Fitting a helical minibinder to an acidic surface of a putative arsenate reductase

A surface rich in carboxylates and exposed backbone is already well served by water, and a binder must compensate for the water it displaces. This site on a putative arsenate reductase poses that problem, with acidic loops lying beside nonpolar side chains from a strand and a helix. The binder is a helical protein of 80 residues. All structures and outcomes described here are computed predictions, not laboratory measurements.

Target sequence: MSADSTTKFGFVCVQNAGRSQMSTAFAERERERRDLEDSVEILTGGTHPADHVHEEVVEVMGEEGFDLSERTPREVSTDELESCDIVATMGCSTLELDAETVDVRDWALDDPDGQEMEQVREIRDDIEQRVVDLFDEFNPDD

Starting binder sequence: SPFDKYYDVFKELFGEKFEIIYQKVKKGEKLTPRQLIFLRRMMRYYKKKAKEEGGEEKEMYQEMYELARQVLRRQLKKYQ

The predicted pose of the binder on its target:
Amino acid sequence: MSADSTTKFGFVCVQNAGRSQMSTAFAERERERRDLEDSVEILTGGTHPADHVHEEVVEVMGEEGFDLSERTPREVSTDELESCDIVATMGCSTLELDAETVDVRDWALDDPDGQEMEQVREIRDDIEQRVVDLFDEFNPDD
Amino acid sequence: SPFDKYYDVFKELFGEKFEIIYQKVKKGEKLTPRQLIFLRRMMRYYKKKAKEEGGEEKEMYQEMYELARQVLRRQLKKYQ
């Protein structure tokens, strides 16, 4: 049933208020730019979600044309993540996924919370490139 | 091929997508990234079925999982 024509990406960090939210926004943009809305599903969440997206993250993503101010962090379960084909994890060391049944990518990214704005921009730009590379690797034209 | 022992069961469950993978593995060919996704989906299915079932059926699904895992490991080496 679930395996035919779609690729499911998961983006998870601790709070779902920084890294995974930026990742999701860039992934949604890549999905749209490549006309992959019928081919790519995106899941995001945190192991210990915050109440709101971090203000510094809203600001730096606003510089790139995104409005994340109304996005709501959510908790994600291991069952949900194990339904994904690829999961990018970002600083969630307590999360245990079966790396053989799911392609787990450890994106060793600093937590933007409490960082100076230039550091937050560097994290954002690194994430953008990683998302682009991910979409290039799993191009459905293959 | 690791798939040989349970070929009929693999084929019944996963059809033509499995058959394509089976033939490529038998020929020693490299699976595409999307075919690797499908192989992992097969593994997730068997892991789930092994948790749900008992007795002989559980043992069969556990073995099918391990056979698919052998294929996955061999394939991932081709990508290094």
């Amino acid at each position: 049933m679930s395996a035919d024509s779609t690729t499911k990406f998961g983006f998870v960090c601790v709070q779902n208020a920084g890294r995974s939210q930026m990742s999701t926004a860039f992934a949604e943009r890549e999905r749209e730019r490549r006309d992959l809305e019928d081919s790519v599903e995106i899941l995001t969440g945190g192991t210990h979600p915050a109440d709101h997206v971090h203000e510094e993250v809203v600001e730096v993503m606003g510089e790139e044309g995104f409005d994340l101010s109304e996005r709501t962090p959510r908790e994600v379960s291991t069952d949900e993540l194990e339904s994904c084909d690829i999961v990018a994890t970002m600083g969630c060391s307590t999360l245990e996924l079966d790396a053989e049944t799911v392609d787990v990518r450890d994106w060793a990214l600093d937590d933007p919370d409490g960082q100076e704005m230039e550091q937050v921009r560097e994290i954002r730009d690194d994430i953008e490139q990683r998302v682009v590379d991910l979409f290039d690797e799993f191009n459905p034209d293959d | 091929s690791p798939f040989d022992k349970y070929y009929d069961v693999f084929k019944e469950l996963f059809g033509e997508k499995f058959e394509i993978i089976y033939q490529k593995v038998k020929k020693g060919e490299k699976l595409t990234p999307r075919q690797l996704i499908f192989l992992r989906r097969m593994m997730r299915y068997y892991k789930k079925k092994a948790k749900e079932e008992g007795g002989e059926e559980k043992e069969m699904y556990q073995e099918m999982y391990e056979l698919a895992r052998q294929v996955l490991r061999r394939q991932l080496k081709k990508y290094q």

The binder's third helix supplies most of the starting interface. Its Pro33 and Ile37 rest against target Phe138, while its Arg34, Arg40, Arg41 and Arg44 form hydrogen bonds to the target's backbone. Each variant is made from, and compared with, the best design so far, called the working design.

With lysine in place of binder Arg69, predicted affinity is essentially unchanged. The arginine, on the fourth helix, lies against target Glu100 and forms a salt bridge with it. Lysine keeps the contact without the bridge, which suggests that this ion pair contributes little. The starting sequence remains the working design.

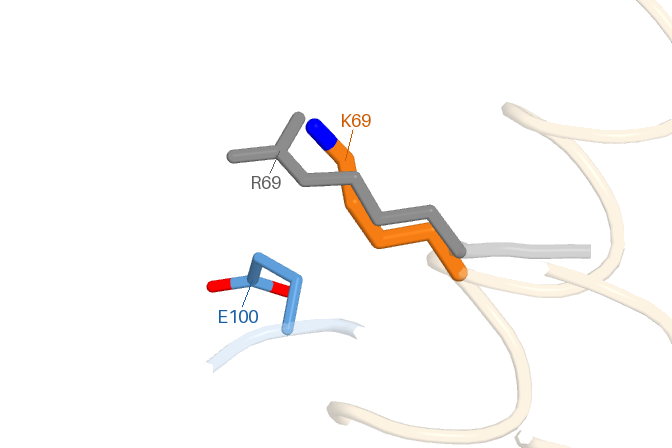
Lysine in place of Arg69 near target Glu100, with the old side chain gray, the new one orange and target residues blue. Here and below, any dashes link polar atoms that lie close in one sampled model; the text counts only contacts that most of the models share.

Asparagine in place of binder Pro33 reads as neutral for predicted binding. Like proline, it touches target Phe138, and it adds a hydrogen bond to the backbone of target Glu137. That bond may only repay the cost of removing water from the amide. Proline stays.

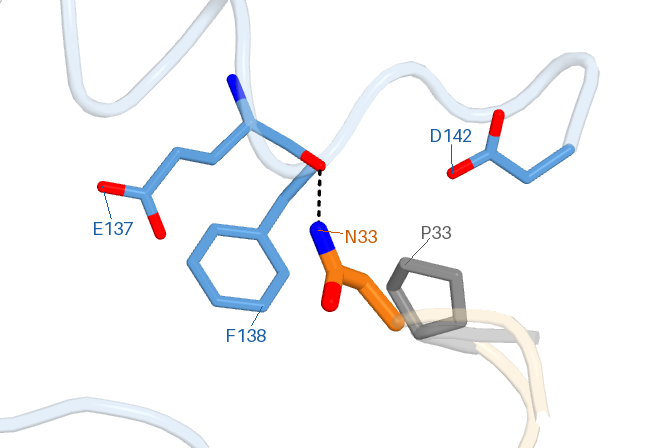
Asparagine in place of Pro33, with target Glu137, Phe138 and Asp142.

The predicted outcome for threonine in place of binder Arg44, relative to the working design, is a wash. Arginine pairs with target Asp85 and bonds to the backbone of target Cys84 and Thr101, whereas threonine only grazes Thr101. Salt bridges to target Asp98 and Asp103 also disappear. Possibly in compensation, binder Arg40 gains a backbone hydrogen bond to target Ala99, and binder Leu72 meets target Glu100. The substitution is not kept.

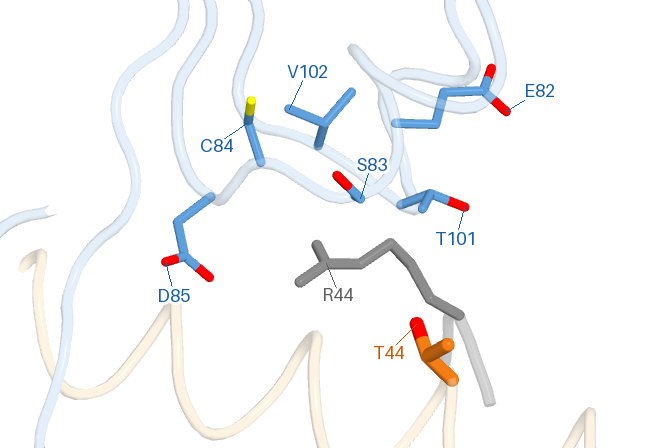
Threonine in place of Arg44, with target Cys84, Asp85 and Thr101.

Once the binder has leucine in place of Tyr46 and alanine in place of Arg69, affinity is predicted to be higher. Position 46, on the third helix, has no lasting target contact before or after. Alanine gives up the salt bridge to target Glu100, and binder Tyr65 now settles against that glutamate with a hydrogen bond. The shorter side chain may make room for Tyr65, but neither substitution can be credited alone. Both enter the working design.

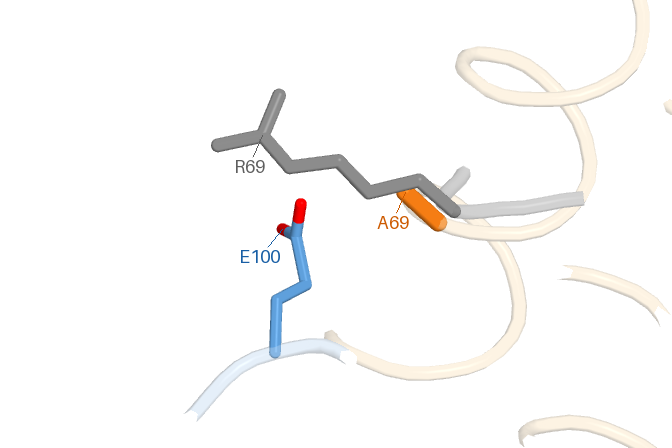
Alanine in place of Arg69, with target Glu100.

Glutamate in place of binder Arg41 amounts to a large loss for predicted binding. Arginine forms a salt bridge with target Asp85 and a hydrogen bond to the backbone of target Thr6. The variant has no reliably predicted binding geometry, plausibly because glutamate cannot donate that bond and would repel Asp85. It is set aside.

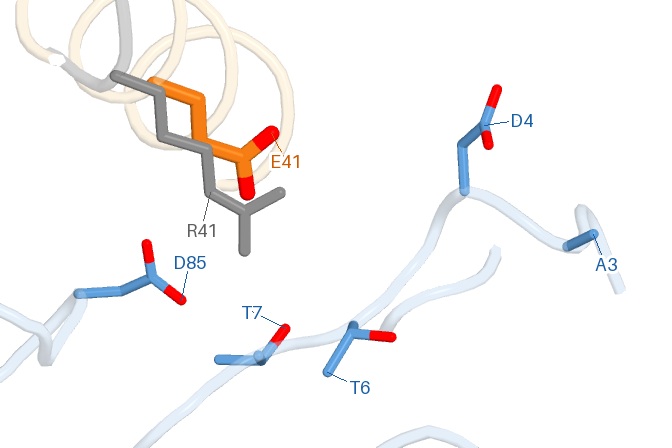
Glutamate in place of Arg41, with target Ala3, Thr6 and Asp85.

For histidine in place of binder Lys17 together with tyrosine in place of Arg34, computed binding is about level with the working design. Lys17, on the second helix, bonds to target Asp4, while histidine leans on target Ala3 instead. Tyrosine keeps the arginine's contact with target Pro140 but loses its hydrogen bonds to target Ser5 and Thr7. New packing of binder Phe14 and Phe38 against the target's amino terminus may offset these losses. Neither substitution is retained.

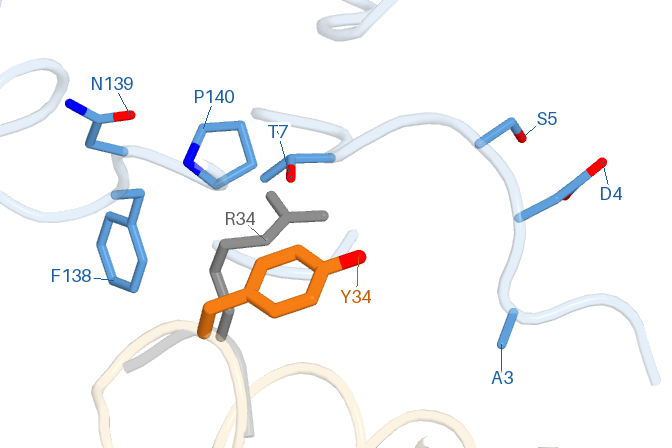
Tyrosine in place of Arg34, with target Ser5, Thr7 and Pro140.

With tyrosine in place of binder Ile37 and proline in place of Arg44, expected affinity is much lower. Isoleucine fits against target Asp85, Ile86 and Phe138, and Arg44 engages target Asp85 and Thr101, but the variant cannot be placed with confidence. Tyrosine may be too bulky, and proline may distort the helix where threonine is tolerated. The two effects cannot be separated, and the pair is dropped.

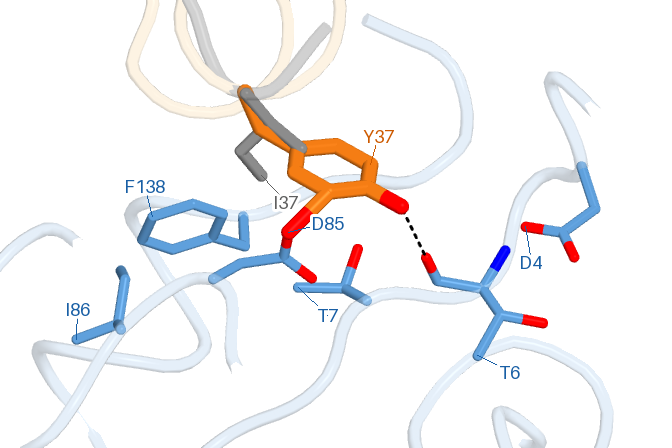
Tyrosine in place of Ile37, with target Asp85, Ile86 and Phe138.

Threonine in place of binder Arg34, combined with valine in place of Arg40, is a severe loss for modelled binding. Arg34 reaches target Ser5, Thr7 and Pro140. Arg40 lies along target Thr101 to Asp103, pairing with the aspartate and bonding to the backbone of target Glu100. The short replacements probably cannot span these distances, although no dependable complex emerges to confirm this. Both arginines stay.

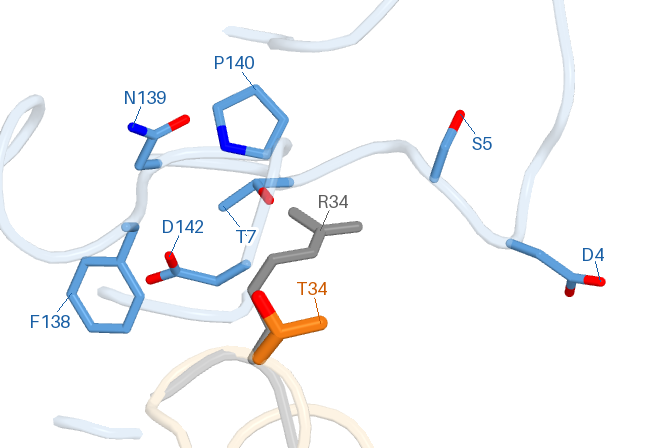
Threonine in place of Arg34, laid onto the earlier design's pose, with target Ser5, Thr7 and Pro140.

The predicted result for alanine in place of binder Arg40, against the working design, is a large loss. The variant's position on the target is uncertain, but a methyl group could hardly reproduce the arginine's extended packing, and it offers no hydrogen bond. Alanine favors helices, so lost contact is a likelier cause than a damaged fold. Arginine is retained.

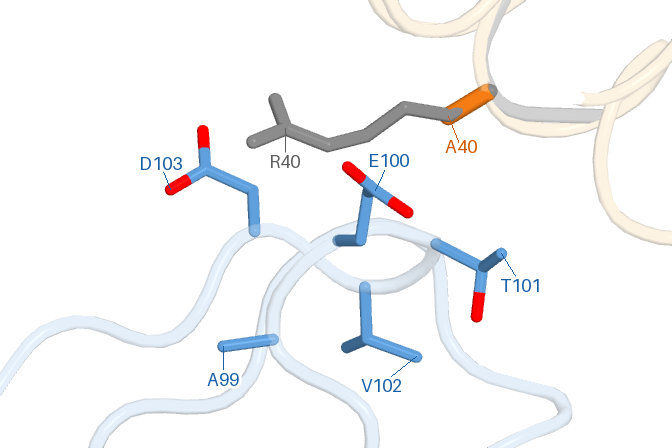
Alanine in place of Arg40, laid onto the earlier design's pose, with target Ala99 to Asp103.

Once histidine stands in place of binder Arg40, predicted affinity is far lower, and no trustworthy bound arrangement is found. Histidine can form hydrogen bonds, but it is shorter and mostly uncharged at neutral pH. Polarity alone appears insufficient along the target's Glu100 to Asp103 stretch, and the working design is unchanged.

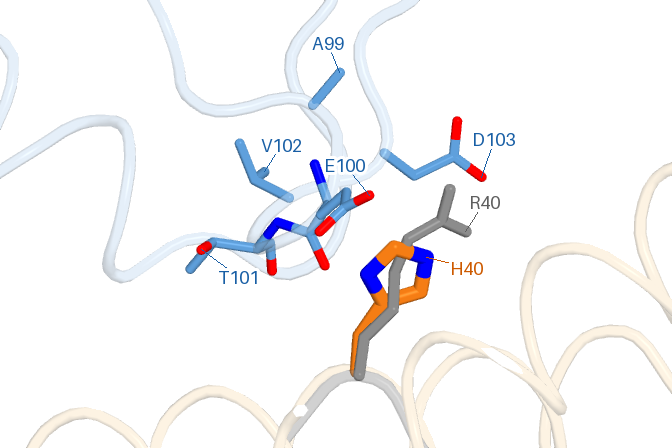
Histidine in place of Arg40, with target Ala99 to Asp103.

Valine in place of binder Ile37, with glutamate in place of Met43, counts as a heavy loss for predicted binding. The variant has no well-defined placement, so only the old contacts offer clues. Valine would reduce the packing against target Ile86 and Phe138, while glutamate would put negative charge where methionine touches target Glu100 and Thr101. Either could be responsible, and neither is kept.

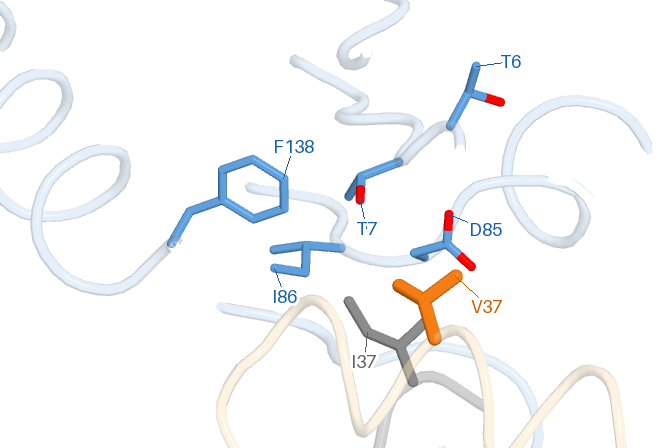
Valine in place of Ile37, with target Asp85, Ile86 and Phe138.

The computed binding outcome for leucine in place of binder Met43 is a gain over the working design. Leucine only brushes target Glu100 and Thr101, where methionine makes fuller contact. Binder Arg44 regains a backbone hydrogen bond to target Cys84 and binder Leu72 meets Glu100, while binder Arg40 loses its salt bridge and binder Tyr65 its packing on Glu100. These mixed changes do not clearly explain the gain. Leucine is carried forward.

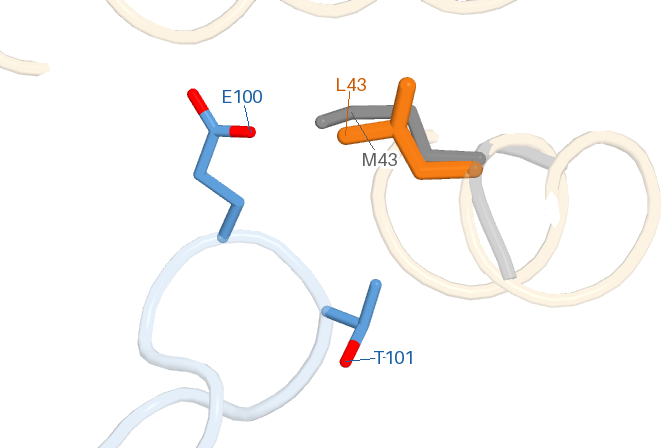
Leucine in place of Met43, with target Glu100 and Thr101.

With valine alone in place of binder Arg40, expected affinity falls sharply. In the working design, arginine bonds to the backbone of target Ala99 and lies along target Thr101 to Asp103 without a salt bridge. The valine variant yields no credible complex, which suggests that reach and backbone recognition matter beyond ion pairing. It is discarded.

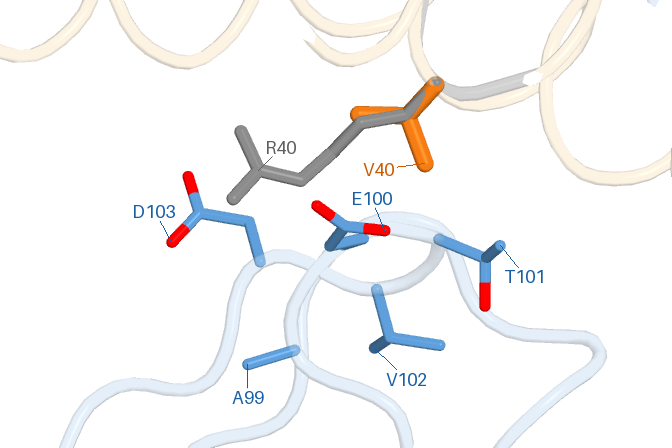
Valine in place of Arg40, laid onto the earlier design's pose, with target Ala99 to Asp103.

Aspartate in place of binder Pro33 registers as a large loss for predicted binding. Proline rests on target Glu137 and Phe138. Aspartate still touches the ring but brings its carboxylate close to that of Glu137. Since the similarly sized, uncharged asparagine is tolerated in the starting design, repulsion is the probable cause. Proline remains.

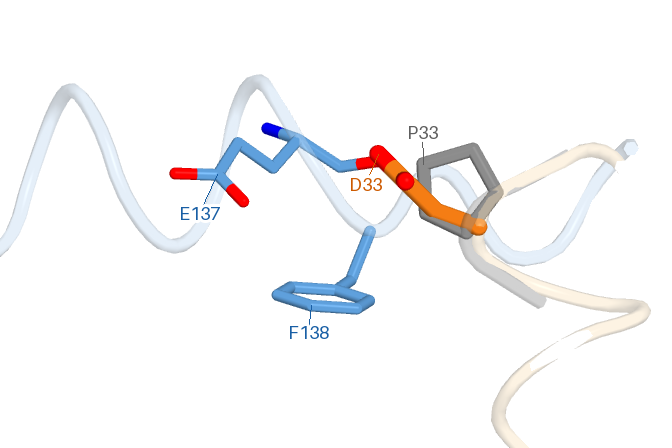
Aspartate in place of Pro33, with target Glu137 and Phe138.

Compared with the working design, lysine in place of binder Arg41 gives a gain in modelled binding. Lysine preserves the salt bridge to target Asp85 and the backbone hydrogen bond to target Thr6, giving up the one to target Ala3. Binder Leu13 gains a backbone hydrogen bond with target Met1, which binder Tyr45 also now touches, though bonds to target Asp4 and Thr7 lapse. The smaller cation may let the target's amino terminus settle differently. Lysine joins the working design.

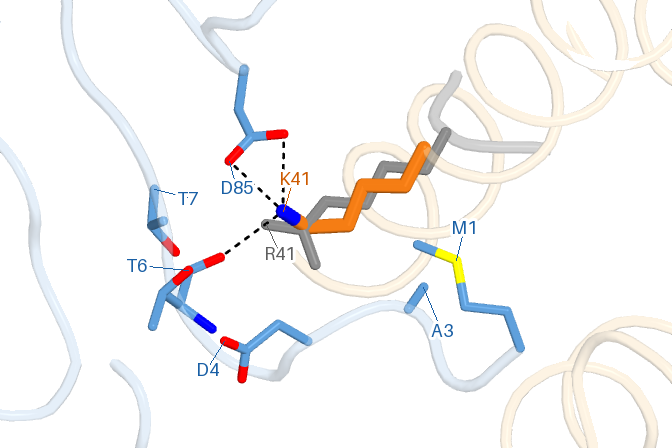
Lysine in place of Arg41, with target Met1, Ala3, Thr6 and Asp85.

Once methionine is in place of binder Ile37, predicted affinity is higher. Methionine keeps the contacts with target Asp85 and Phe138 and exchanges target Ile86 for Thr7. Binder Arg34 also gains packing and a backbone hydrogen bond at Phe138. A flexible, unbranched chain may follow this surface more closely, and the substitution is kept.

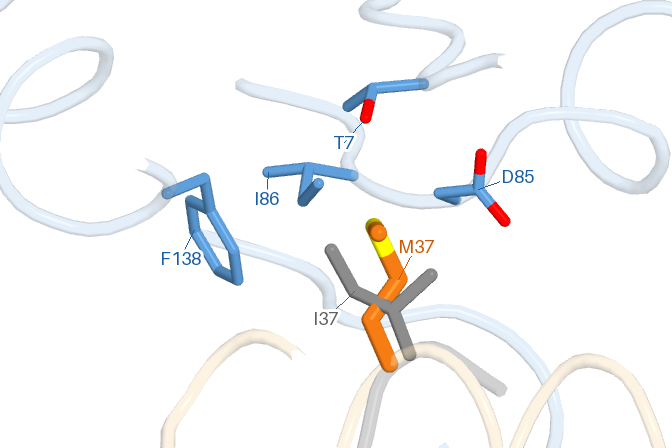
Methionine in place of Ile37, with target Thr7, Asp85, Ile86 and Phe138.

The best design overall carries Met37, Lys41, Leu43, Leu46 and Ala69. It is predicted to bind far better than the starting design, and its interface is modelled with confidence.

Final binder sequence: SPFDKYYDVFKELFGEKFEIIYQKVKKGEKLTPRQLMFLRKMLRYLKKKAKEEGGEEKEMYQEMYELAAQVLRRQLKKYQ

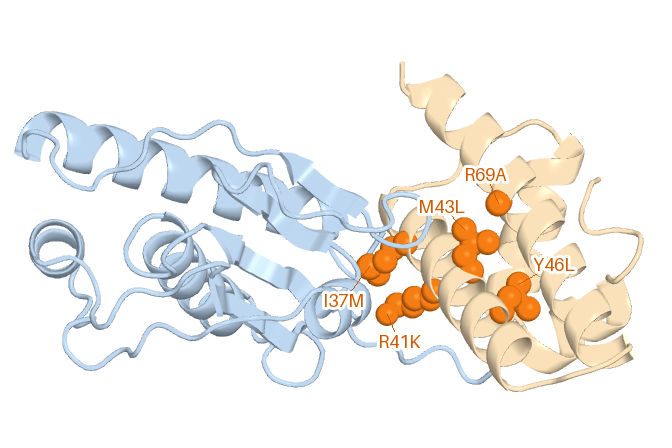
The final complex, with the target pale blue, the binder pale orange and the side chains that differ from the start as orange spheres.

The predictions favor a binder whose third helix offers long cationic side chains to the target's backbone and carboxylates. Position 40 calls for arginine, and position 41 for a positive charge beside target Asp85, preferably lysine. Near target Phe138, they favor methionine at binder position 37 and an uncharged residue at 33. Leucine is preferred at 43, while Leu46 and Ala69 are supported only as a pair.

Binder Arg34 and Arg44 contact the target extensively but appear more replaceable, and binder Tyr65, Leu72 and Arg73 surround target Glu100 from the fourth helix. The predictions disfavor acidic residues at binder positions 33 and 41 and shorter side chains at 40. Tyrosine or valine at 37, glutamate at 43 and proline at 44 are also suspect, though only on the evidence of paired substitutions.